# Minibinder variants against a Brevibacillus LysR substrate-binding domain

Target, a LysR substrate-binding domain-containing protein from Brevibacillus: MPHGLHNLGGITYKSLWIQPYSIILPEDHPLADQTDLSIAQLAQEPFVMLEREESPQGYDYVLSLCAKHGFSPRIVSQASRTDAVLMIVDAGIGITILSHHLLLYASPSLRFIDIQDEEHQVDIVASWKTANENPSVPLFIQEVETALQRLESRQP

Starting binder, a 68-residue minibinder: MIVIIAFSKDAFEIAKPIVKEVTKKIPIDMVSLVLLQDGKEIEEENFGPSPSLSKEQEEFKNEVLNLH

This is the structural model for those sequences.
């Protein structure tokens, strides 16, 4: 699904950028070196959360994920910006769960552990009319997709 | 017309300069970049020769937003 074209109701659409959610914690956190970290192991951890208004889908994902594994996160701090959340985590106040792409902006002292599930967060989707035969459309889509993928491969 | 939906503010801000640059290279009649949260349009940036969407473009955008 994420890599292919989809058609519904005369609309063609494609996911251009698909990112897993990551557990984000300081590199010196005891759980940072776990090879098989499970969500249930986070039950006693303090959570730092982005305010729901900033990312409703991400916020609800975290609550749902924790509930599926038998707990509600203990939220000890919230912030209205992702960079502020990451700074609070870096200070050792708690852990968080946010999209993998934030690795591009995070302090090197933070560890990102991708959550292994069958569903990926779809962050960016392009849509156009299926009947649109303008050859510039597929070229435009490819260029945007390529540029997004290059961001993931950038080194500091 | 292309409608690009970002489902988070961070994704919207990352996509915006990329869409702007690609629009310079590959002209499209209209590209609408939309931040969609809880089924609602929060923010919109349009790229094309017109400063605003036509009636037909607005209708297509809304059709796309309802799909997602």
């Amino acid at each position: 699904m994420p890599h292919g074209l989809h058609n519904l109701g005369g609309i063609t659409y494609k996911s251009l950028w698909i990112q897993p959610y990551s557990i984000i914690l300081p590199e010196d956190h005891p759980l940072a070196d776990q090879t098989d970290l499970s969500i249930a192991q986070l039950a006693q951890e303090p959570f730092v959360m982005l305010e729901r208004e900033e990312s409703p889908q991400g916020y609800d994902y975290v609550l749902s994920l924790c509930a599926k594994h038998g707990f509600s996160p203990r939220i000890v701090s919230q912030a209205s910006r992702t960079d502020a959340v990451l700074m609070i985590v870096d200070a050792g106040i708690g852990i968080t769960i946010l999209s993998h792409h934030l690795l591009l902006y995070a302090s090197p002292s933070l560890r990102f552990i991708d959550i292994q599930d069958e569903e990926h967060q779809v962050d960016i989707v392009a849509s156009w009319k299926t009947a649109n035969e303008n050859p510039s459309v597929p070229l435009f889509i490819q260029e945007v997709e390529t540029a997004l993928q290059r961001l993931e491969s950038r080194q500091p | 017309m292309i409608v690009i939906i970002a489902f988070s503010k961070d994704a919207f801000e990352i996509a915006k300069p990329i869409v702007k640059e690609v629009t310079k290279k590959i002209p499209i009649d209209m590209v609408s970049l939309v931040l969609l949260q809880d089924g609602k349009e929060i923010e919109e940036e349009n790229f094309g020769p017109s400063p605003s969407l036509s009636k037909e473009q607005e209708e297509f955008k809304n059709e796309v937003l309802n799909l997602h």

The binder's first strand paired with the target strand running from Asp123 to Ser127. Its first helix and the following loop lay along target Trp17 and the helix bearing Phe140 and Val144, while its second helix covered target Leu8, Ile11 and Tyr13. All structures and effects on binding were computed, and none was measured. Each variant was built on the current lead, initially the starting binder, and compared with it.

## Ile5→Leu and Glu63→Ile

Ile5, in the binder's first strand, made a backbone hydrogen bond with target Val125, and Glu63, in its second helix, rested against target Ile11. The predicted verdict was an equivalent binder, so neither mutation was kept. Leu5 retained the hydrogen bond, which needs no particular side chain, and Ile63 still met Ile11. Elsewhere, a few contacts lapsed, including the hydrogen bond from binder His68 to target Ser127.

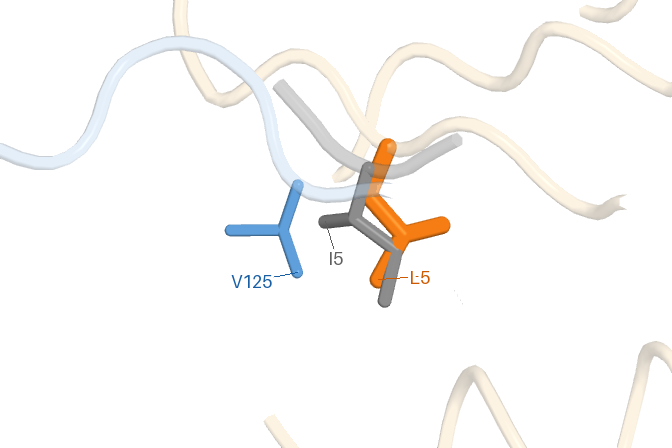
Ile5→Leu beside target Val125, with the old side chain in gray, the new one in orange and target residues in blue. In every panel, a dashed line is a polar contact in that particular model; the text goes by what most predictions agree on, which may be fewer bonds.

## Ala15→Leu and Glu63→Asp

Ala15, in the binder's first helix, only grazed target Ile124, while Glu63 lay against target Ile11. Predicted binding stayed put, and the lead was unchanged. Leu15 reached target Ile124 and Leu148, but the shorter Asp63 nearly left Ile11, and binder Ala11 lost touch with target Asp123. The gains and losses may have cancelled, or each may have mattered little.

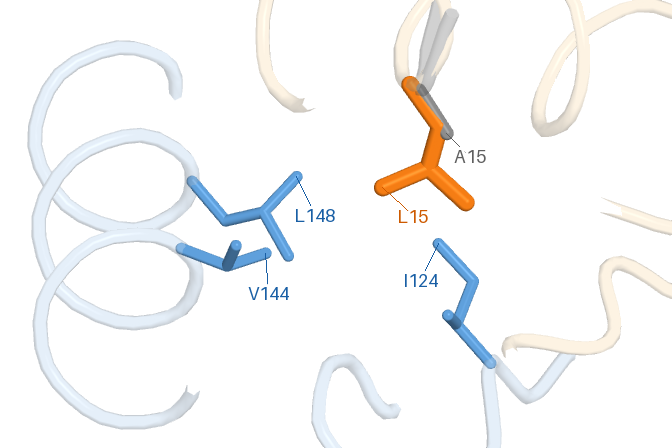
Ala15→Leu with target Ile124, Val144 and Leu148.

## Asp10→Phe and Phe60→Tyr

Asp10, in the binder's first helix, hydrogen-bonded to target Thr82. Phe60, in the second, sat against target Ile11, Trp128 and Lys129. With both mutations, the complex was predicted to form as readily as before, and neither was adopted. Phe10 traded its hydrogen bond for contact with target Trp17, His101 and Tyr105. Tyr60 kept its neighbours and added hydrogen bonds to the backbone of Trp128 and Lys129, while binder His68 lost its bond to target Ser127. The new contacts brought no evident net benefit.

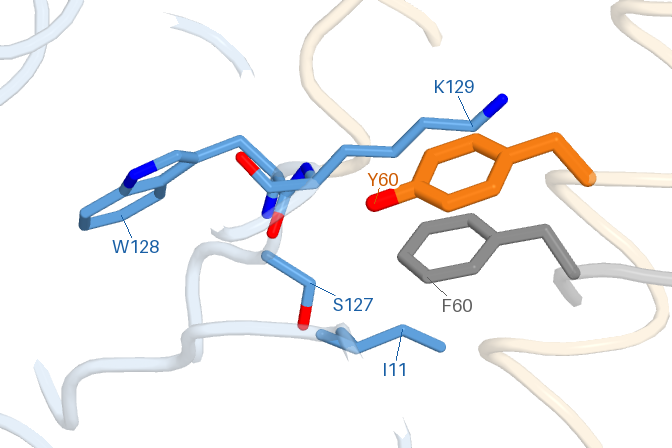
Phe60→Tyr with target Ile11, Ser127, Trp128 and Lys129.

## Gln37→Lys

Gln37, in the binder's second strand, hydrogen-bonded to the backbone of target Glu54 and touched Pro56. This variant was judged an equivalent binder in the prediction and was set aside. Lys37 formed a salt bridge with Glu54 instead, and neither it nor binder Asp38 retained contact with Pro56. One polar interaction probably just replaced another.

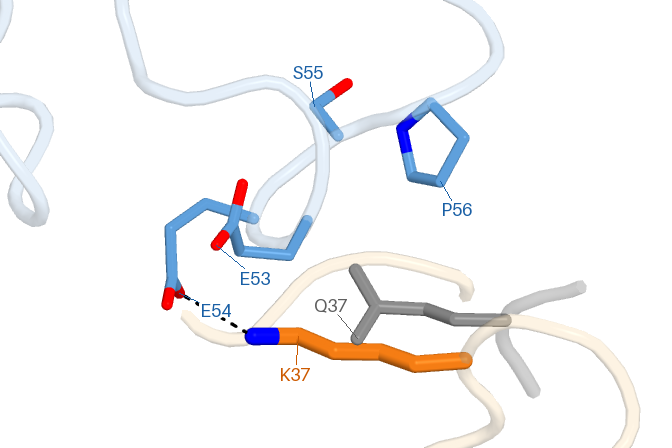
Gln37→Lys with target Glu53, Glu54, Ser55 and Pro56.

## His68→Phe

His68, the binder's last residue, leaned on target Tyr13 and hydrogen-bonded to Ser127. Computed binding held level, so histidine stayed. The Phe68 ring could not make that hydrogen bond but touched target Met1, Tyr13 and Val125. The wider nonpolar contact may have made up for the loss.

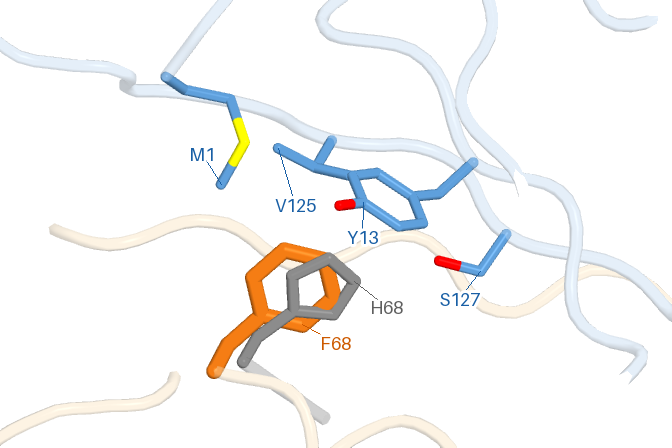
His68→Phe with target Met1, Tyr13, Val125 and Ser127.

## Asp10→Glu

This mutation lengthened the acidic binder side chain that hydrogen-bonded to target Thr82. The modelled complex formed about as readily, and the lead stood. Glu10 merely brushed target Leu50, Ser55, Thr82 and His101, while a salt bridge appeared between binder Glu56 and target Lys129. As with phenylalanine here, losing the Thr82 bond carried no visible cost, suggesting that it was dispensable.

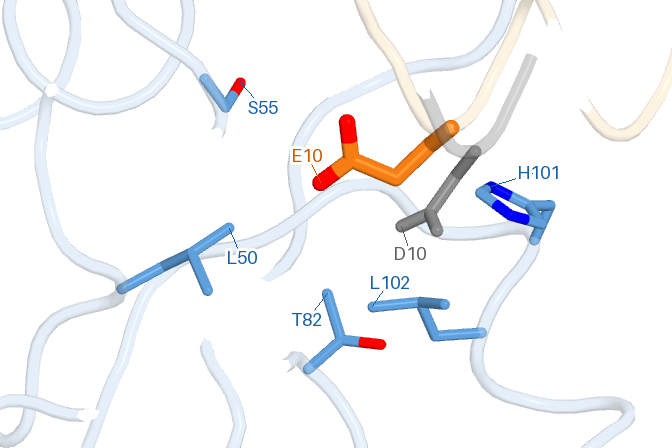
Asp10→Glu with target Leu50, Ser55, Thr82, His101 and Leu102.

## Phe7→Tyr and Val31→Ala

Phe7, in the loop after the binder's first strand, made a backbone hydrogen bond with target Asp123 and lay over Asp123 and Val125. Val31, in the second strand, touched target Phe140. The prediction was again an equivalent binder, and both mutations were dropped. Tyr7 reproduced the phenylalanine contacts and Ala31 still reached Phe140, which probably explains the similar result. The bridge from binder Glu56 to target Lys129 appeared again, while binder Ile28 and Leu67 lost target Val137 and Tyr13, respectively.

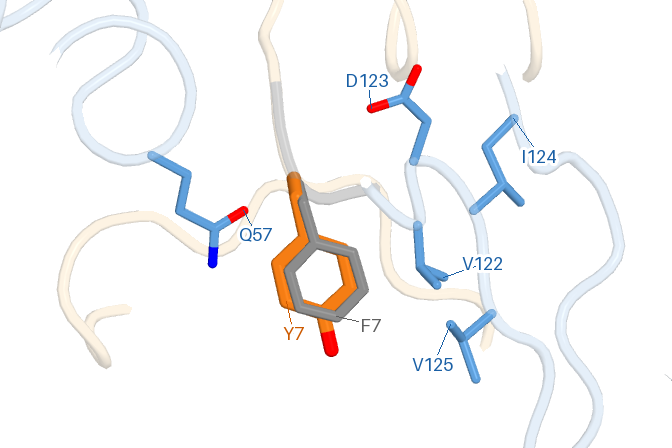
Phe7→Tyr with target Gln57, Asp123 and Val125.

## Glu63→Lys

This mutation reversed the charge of binder Glu63, which rested against target Ile11. Binding was expected to remain where it was, so glutamate was retained. Lys63 still touched Ile11 and added a hydrogen bond to the backbone of target Gly9. Both side chains have a nonpolar stem, which may be all that Ile11 could use.

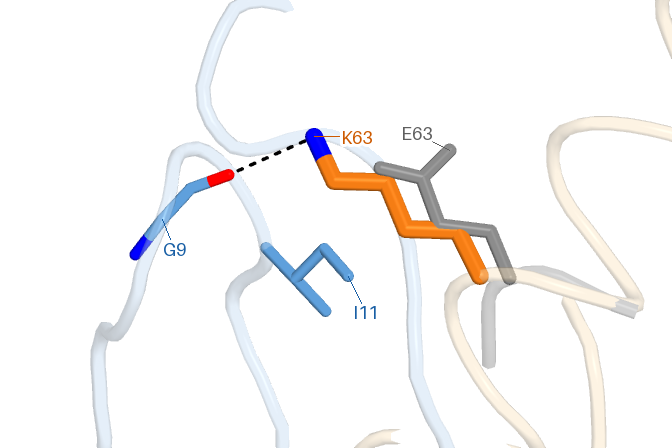
Glu63→Lys with target Gly9 and Ile11.

## Phe7→Arg

Binder Phe7 covered target Asp123 and Val125 and was bonded to Asp123 through its backbone. Upon mutation to arginine, the complex was predicted to form more readily, and this variant became the current lead.

Arg7 gave up those contacts and lay against target Gln57. Binder Ala11 lost contact with target Asp123, and the bridge from binder Glu56 to target Lys129 formed, although that bridge had accompanied no gain in earlier variants. A flexible, positive side chain may suit the polar surroundings of Gln57 and the acidic Asp123 better than either aromatic ring did. No salt bridge to Asp123 was seen at this stage, however, so the contacts left the gain partly unexplained.

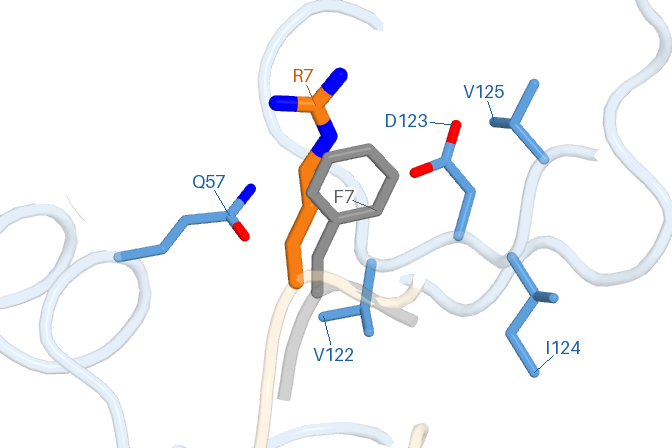
Phe7→Arg with target Gln57, Asp123 and Val125.

## Ile26→Met

Ile26, in the loop after the binder's first helix, nestled against target Ser136, Leu139, Phe140 and Glu143. The variant was predicted to be equivalent to the Arg7 lead and went no further. Met26 lost Ser136 but kept the rest, so a different hydrophobic shape apparently covered this patch adequately.

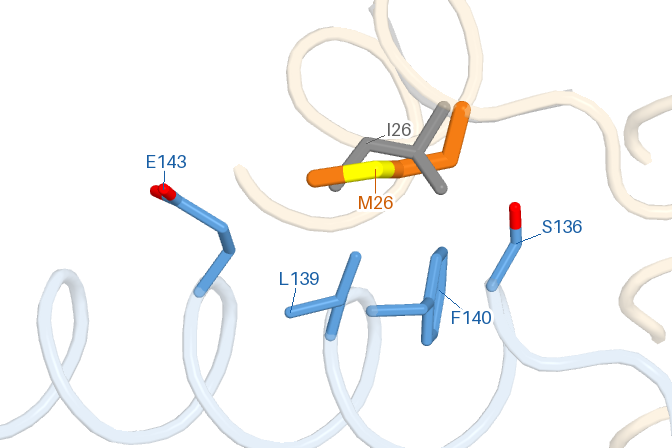
Ile26→Met with target Ser136, Leu139, Phe140 and Glu143.

## Val19→Ala

Val19, in the binder's first helix, made only glancing contact with target Phe140. Predicted binding did not move appreciably, and valine remained. Ala19 was just as marginal, so the trimmed methyl groups had probably contributed little to the interface. Binder Ile4 lost contact with target Ala126, and binder Glu56 lost its salt bridge.

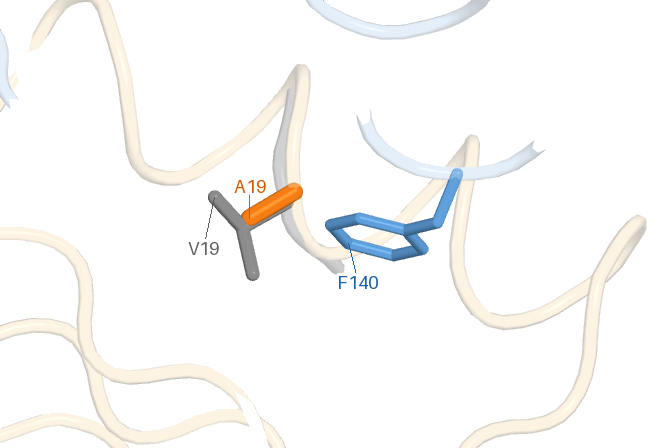
Val19→Ala beside target Phe140.

## Ile26→Val

This mutation shortened binder Ile26, which spanned target Ser136, Leu139, Phe140 and Glu143. In the model, the complex formed as readily as the lead's, so isoleucine was kept. Val26 no longer reached Glu143, and the bridge from binder Glu56 lapsed. Isoleucine, methionine and valine all touched Leu139 and Phe140, suggesting that these were the useful contacts.

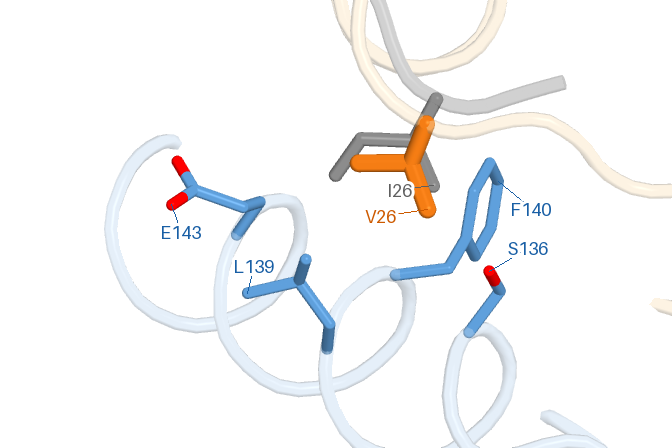
Ile26→Val with target Ser136, Leu139, Phe140 and Glu143.

## Glu56→Arg

Glu56, in the binder's second helix, formed a salt bridge with target Lys129 in the current lead. The computed verdict was an equivalent binder, and the mutation was not carried forward. Arg56 had no lasting contact with the target. Since even a charge reversal was tolerated, this intermittent bridge was probably worth little.

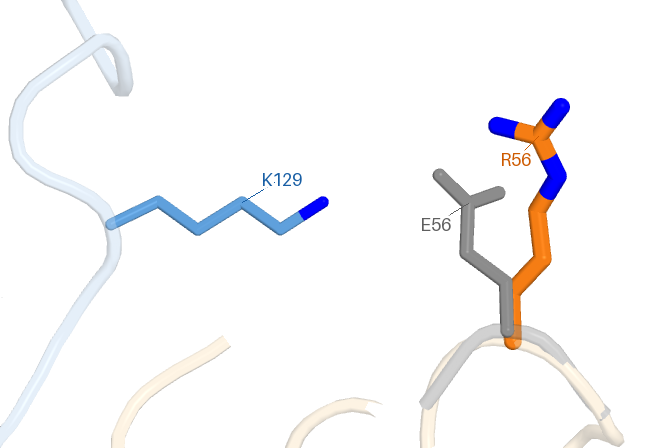
Glu56→Arg near target Lys129.

## Glu63→Ile

Binder Glu63, still against target Ile11, was now changed to isoleucine alone. Modelled binding stayed about the same, leaving the lead in place. Ile63 only skimmed Ile11, and neighbouring binder Val64 lost contact with it. With acidic, basic and hydrophobic residues all tolerated, position 63 appeared peripheral.

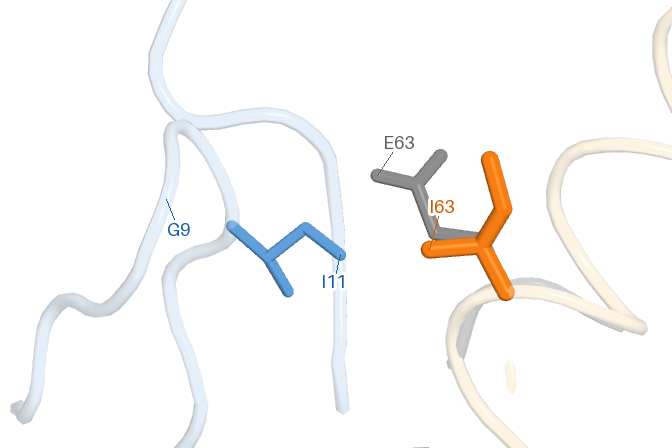
Glu63→Ile with target Gly9 and Ile11.

## Ile4→Val and Ala11→Val

Ile4, in the binder's first strand, pressed against target Ala126, and Ala11, in its first helix, touched target Ile124. Upon the double mutation, the complex was predicted to form far more readily, and the variant became the current lead.

The smaller Val4 made only light contact with target Ile124, Val125 and Ala126, whereas the larger Val11 met both Ile124 and Trp17. Binder Ser8 gained contact with target Ser55, and binder Ile2 lost target Ile141. Moving bulk from strand to helix may have let the binder sit more snugly on this hydrophobic surface. Neither mutation was tested alone, so the credit belonged to the pair.

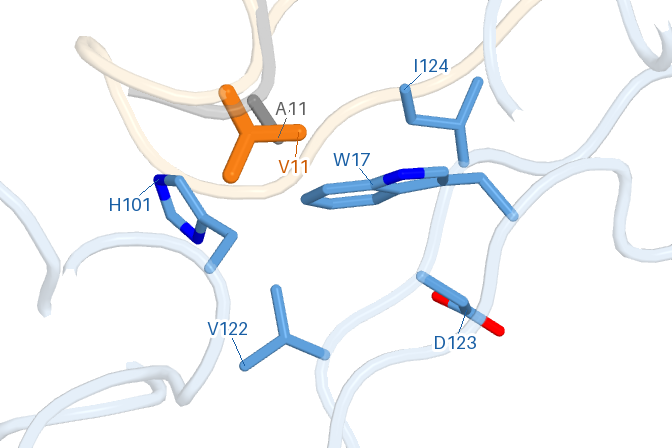
Ala11→Val with target Trp17, His101 and Ile124.

## Val22→Asn and Phe60→Ile

Val22, in the binder's first helix, contacted target Phe140, Glu143 and Val144, while binder Phe60 met target Ile11, Trp128 and Lys129. The predicted result was an equivalent binder, and neither mutation was kept. Asn22 preserved its neighbours despite being polar, but Ile60 touched only Lys129. Other contacts may have compensated: binder Ile2 regained target Ile141, the backbone of binder Pro27 hydrogen-bonded to target Ser136, and binder Glu63 formed a salt bridge with Lys129.

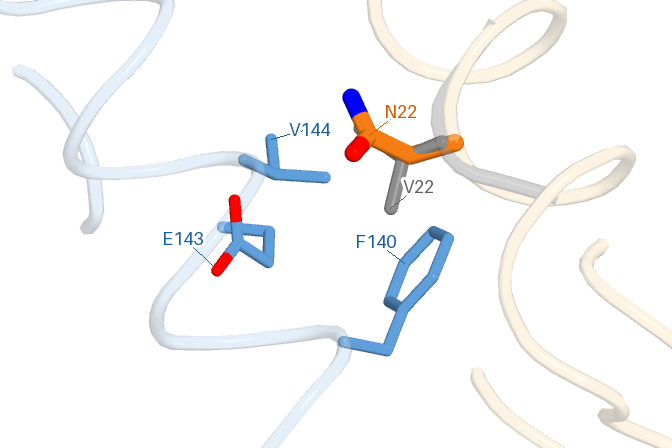
Val22→Asn with target Phe140, Glu143 and Val144.

## The final design

The best design overall carried Ile4→Val, Phe7→Arg and Ala11→Val: MIVVIARSKDVFEIAKPIVKEVTKKIPIDMVSLVLLQDGKEIEEENFGPSPSLSKEQEEFKNEVLNLH

It was predicted to bind far better than the starting binder, with a confidently modelled interface. In this model, Arg7 touched target Gln57 and also formed a salt bridge with Asp123, while binder Asp10 hydrogen-bonded to target His101.

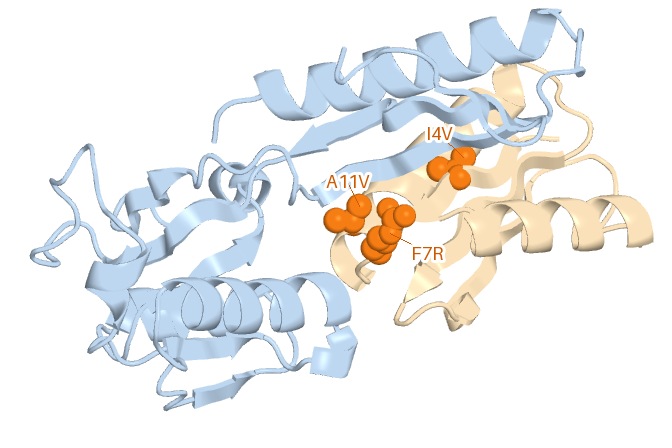
The final complex, with the target in pale blue, the binder in pale orange and the side chains that differ from the start as orange spheres.

## What the target wants from a binder

The predictions favored a strand pairing flanked by hydrophobic contact. Binder Val3 and Ile5 paired with target Ser127 and Val125 through their backbones. Binder Ile2, Val22, Ile26, Ile28 and Val31 gathered around target Phe140, and Ile18 reached Val144 and Leu148. Binder Phe60, Val64 and Leu67 covered target Ile11. These positions mostly carried nonpolar side chains, with latitude in size at 26, 31 and 60. At the edges, binder Lys25 and Asp38 formed salt bridges with target Glu143 and Arg52, though neither was varied.

The predicted gains came from around target Asp123 and Ile124. They favored arginine at binder position 7, beside Gln57 and Asp123, together with compact, branched valines at both 4 and 11, the latter against Trp17 and Ile124. The predictions argued against retaining an aromatic ring at 7 or the original Ile4 and Ala11 combination. No variant was clearly worse than its lead, but extra hydrogen bonds or altered charges at binder positions 37, 56, 60 and 63 brought no predicted reward.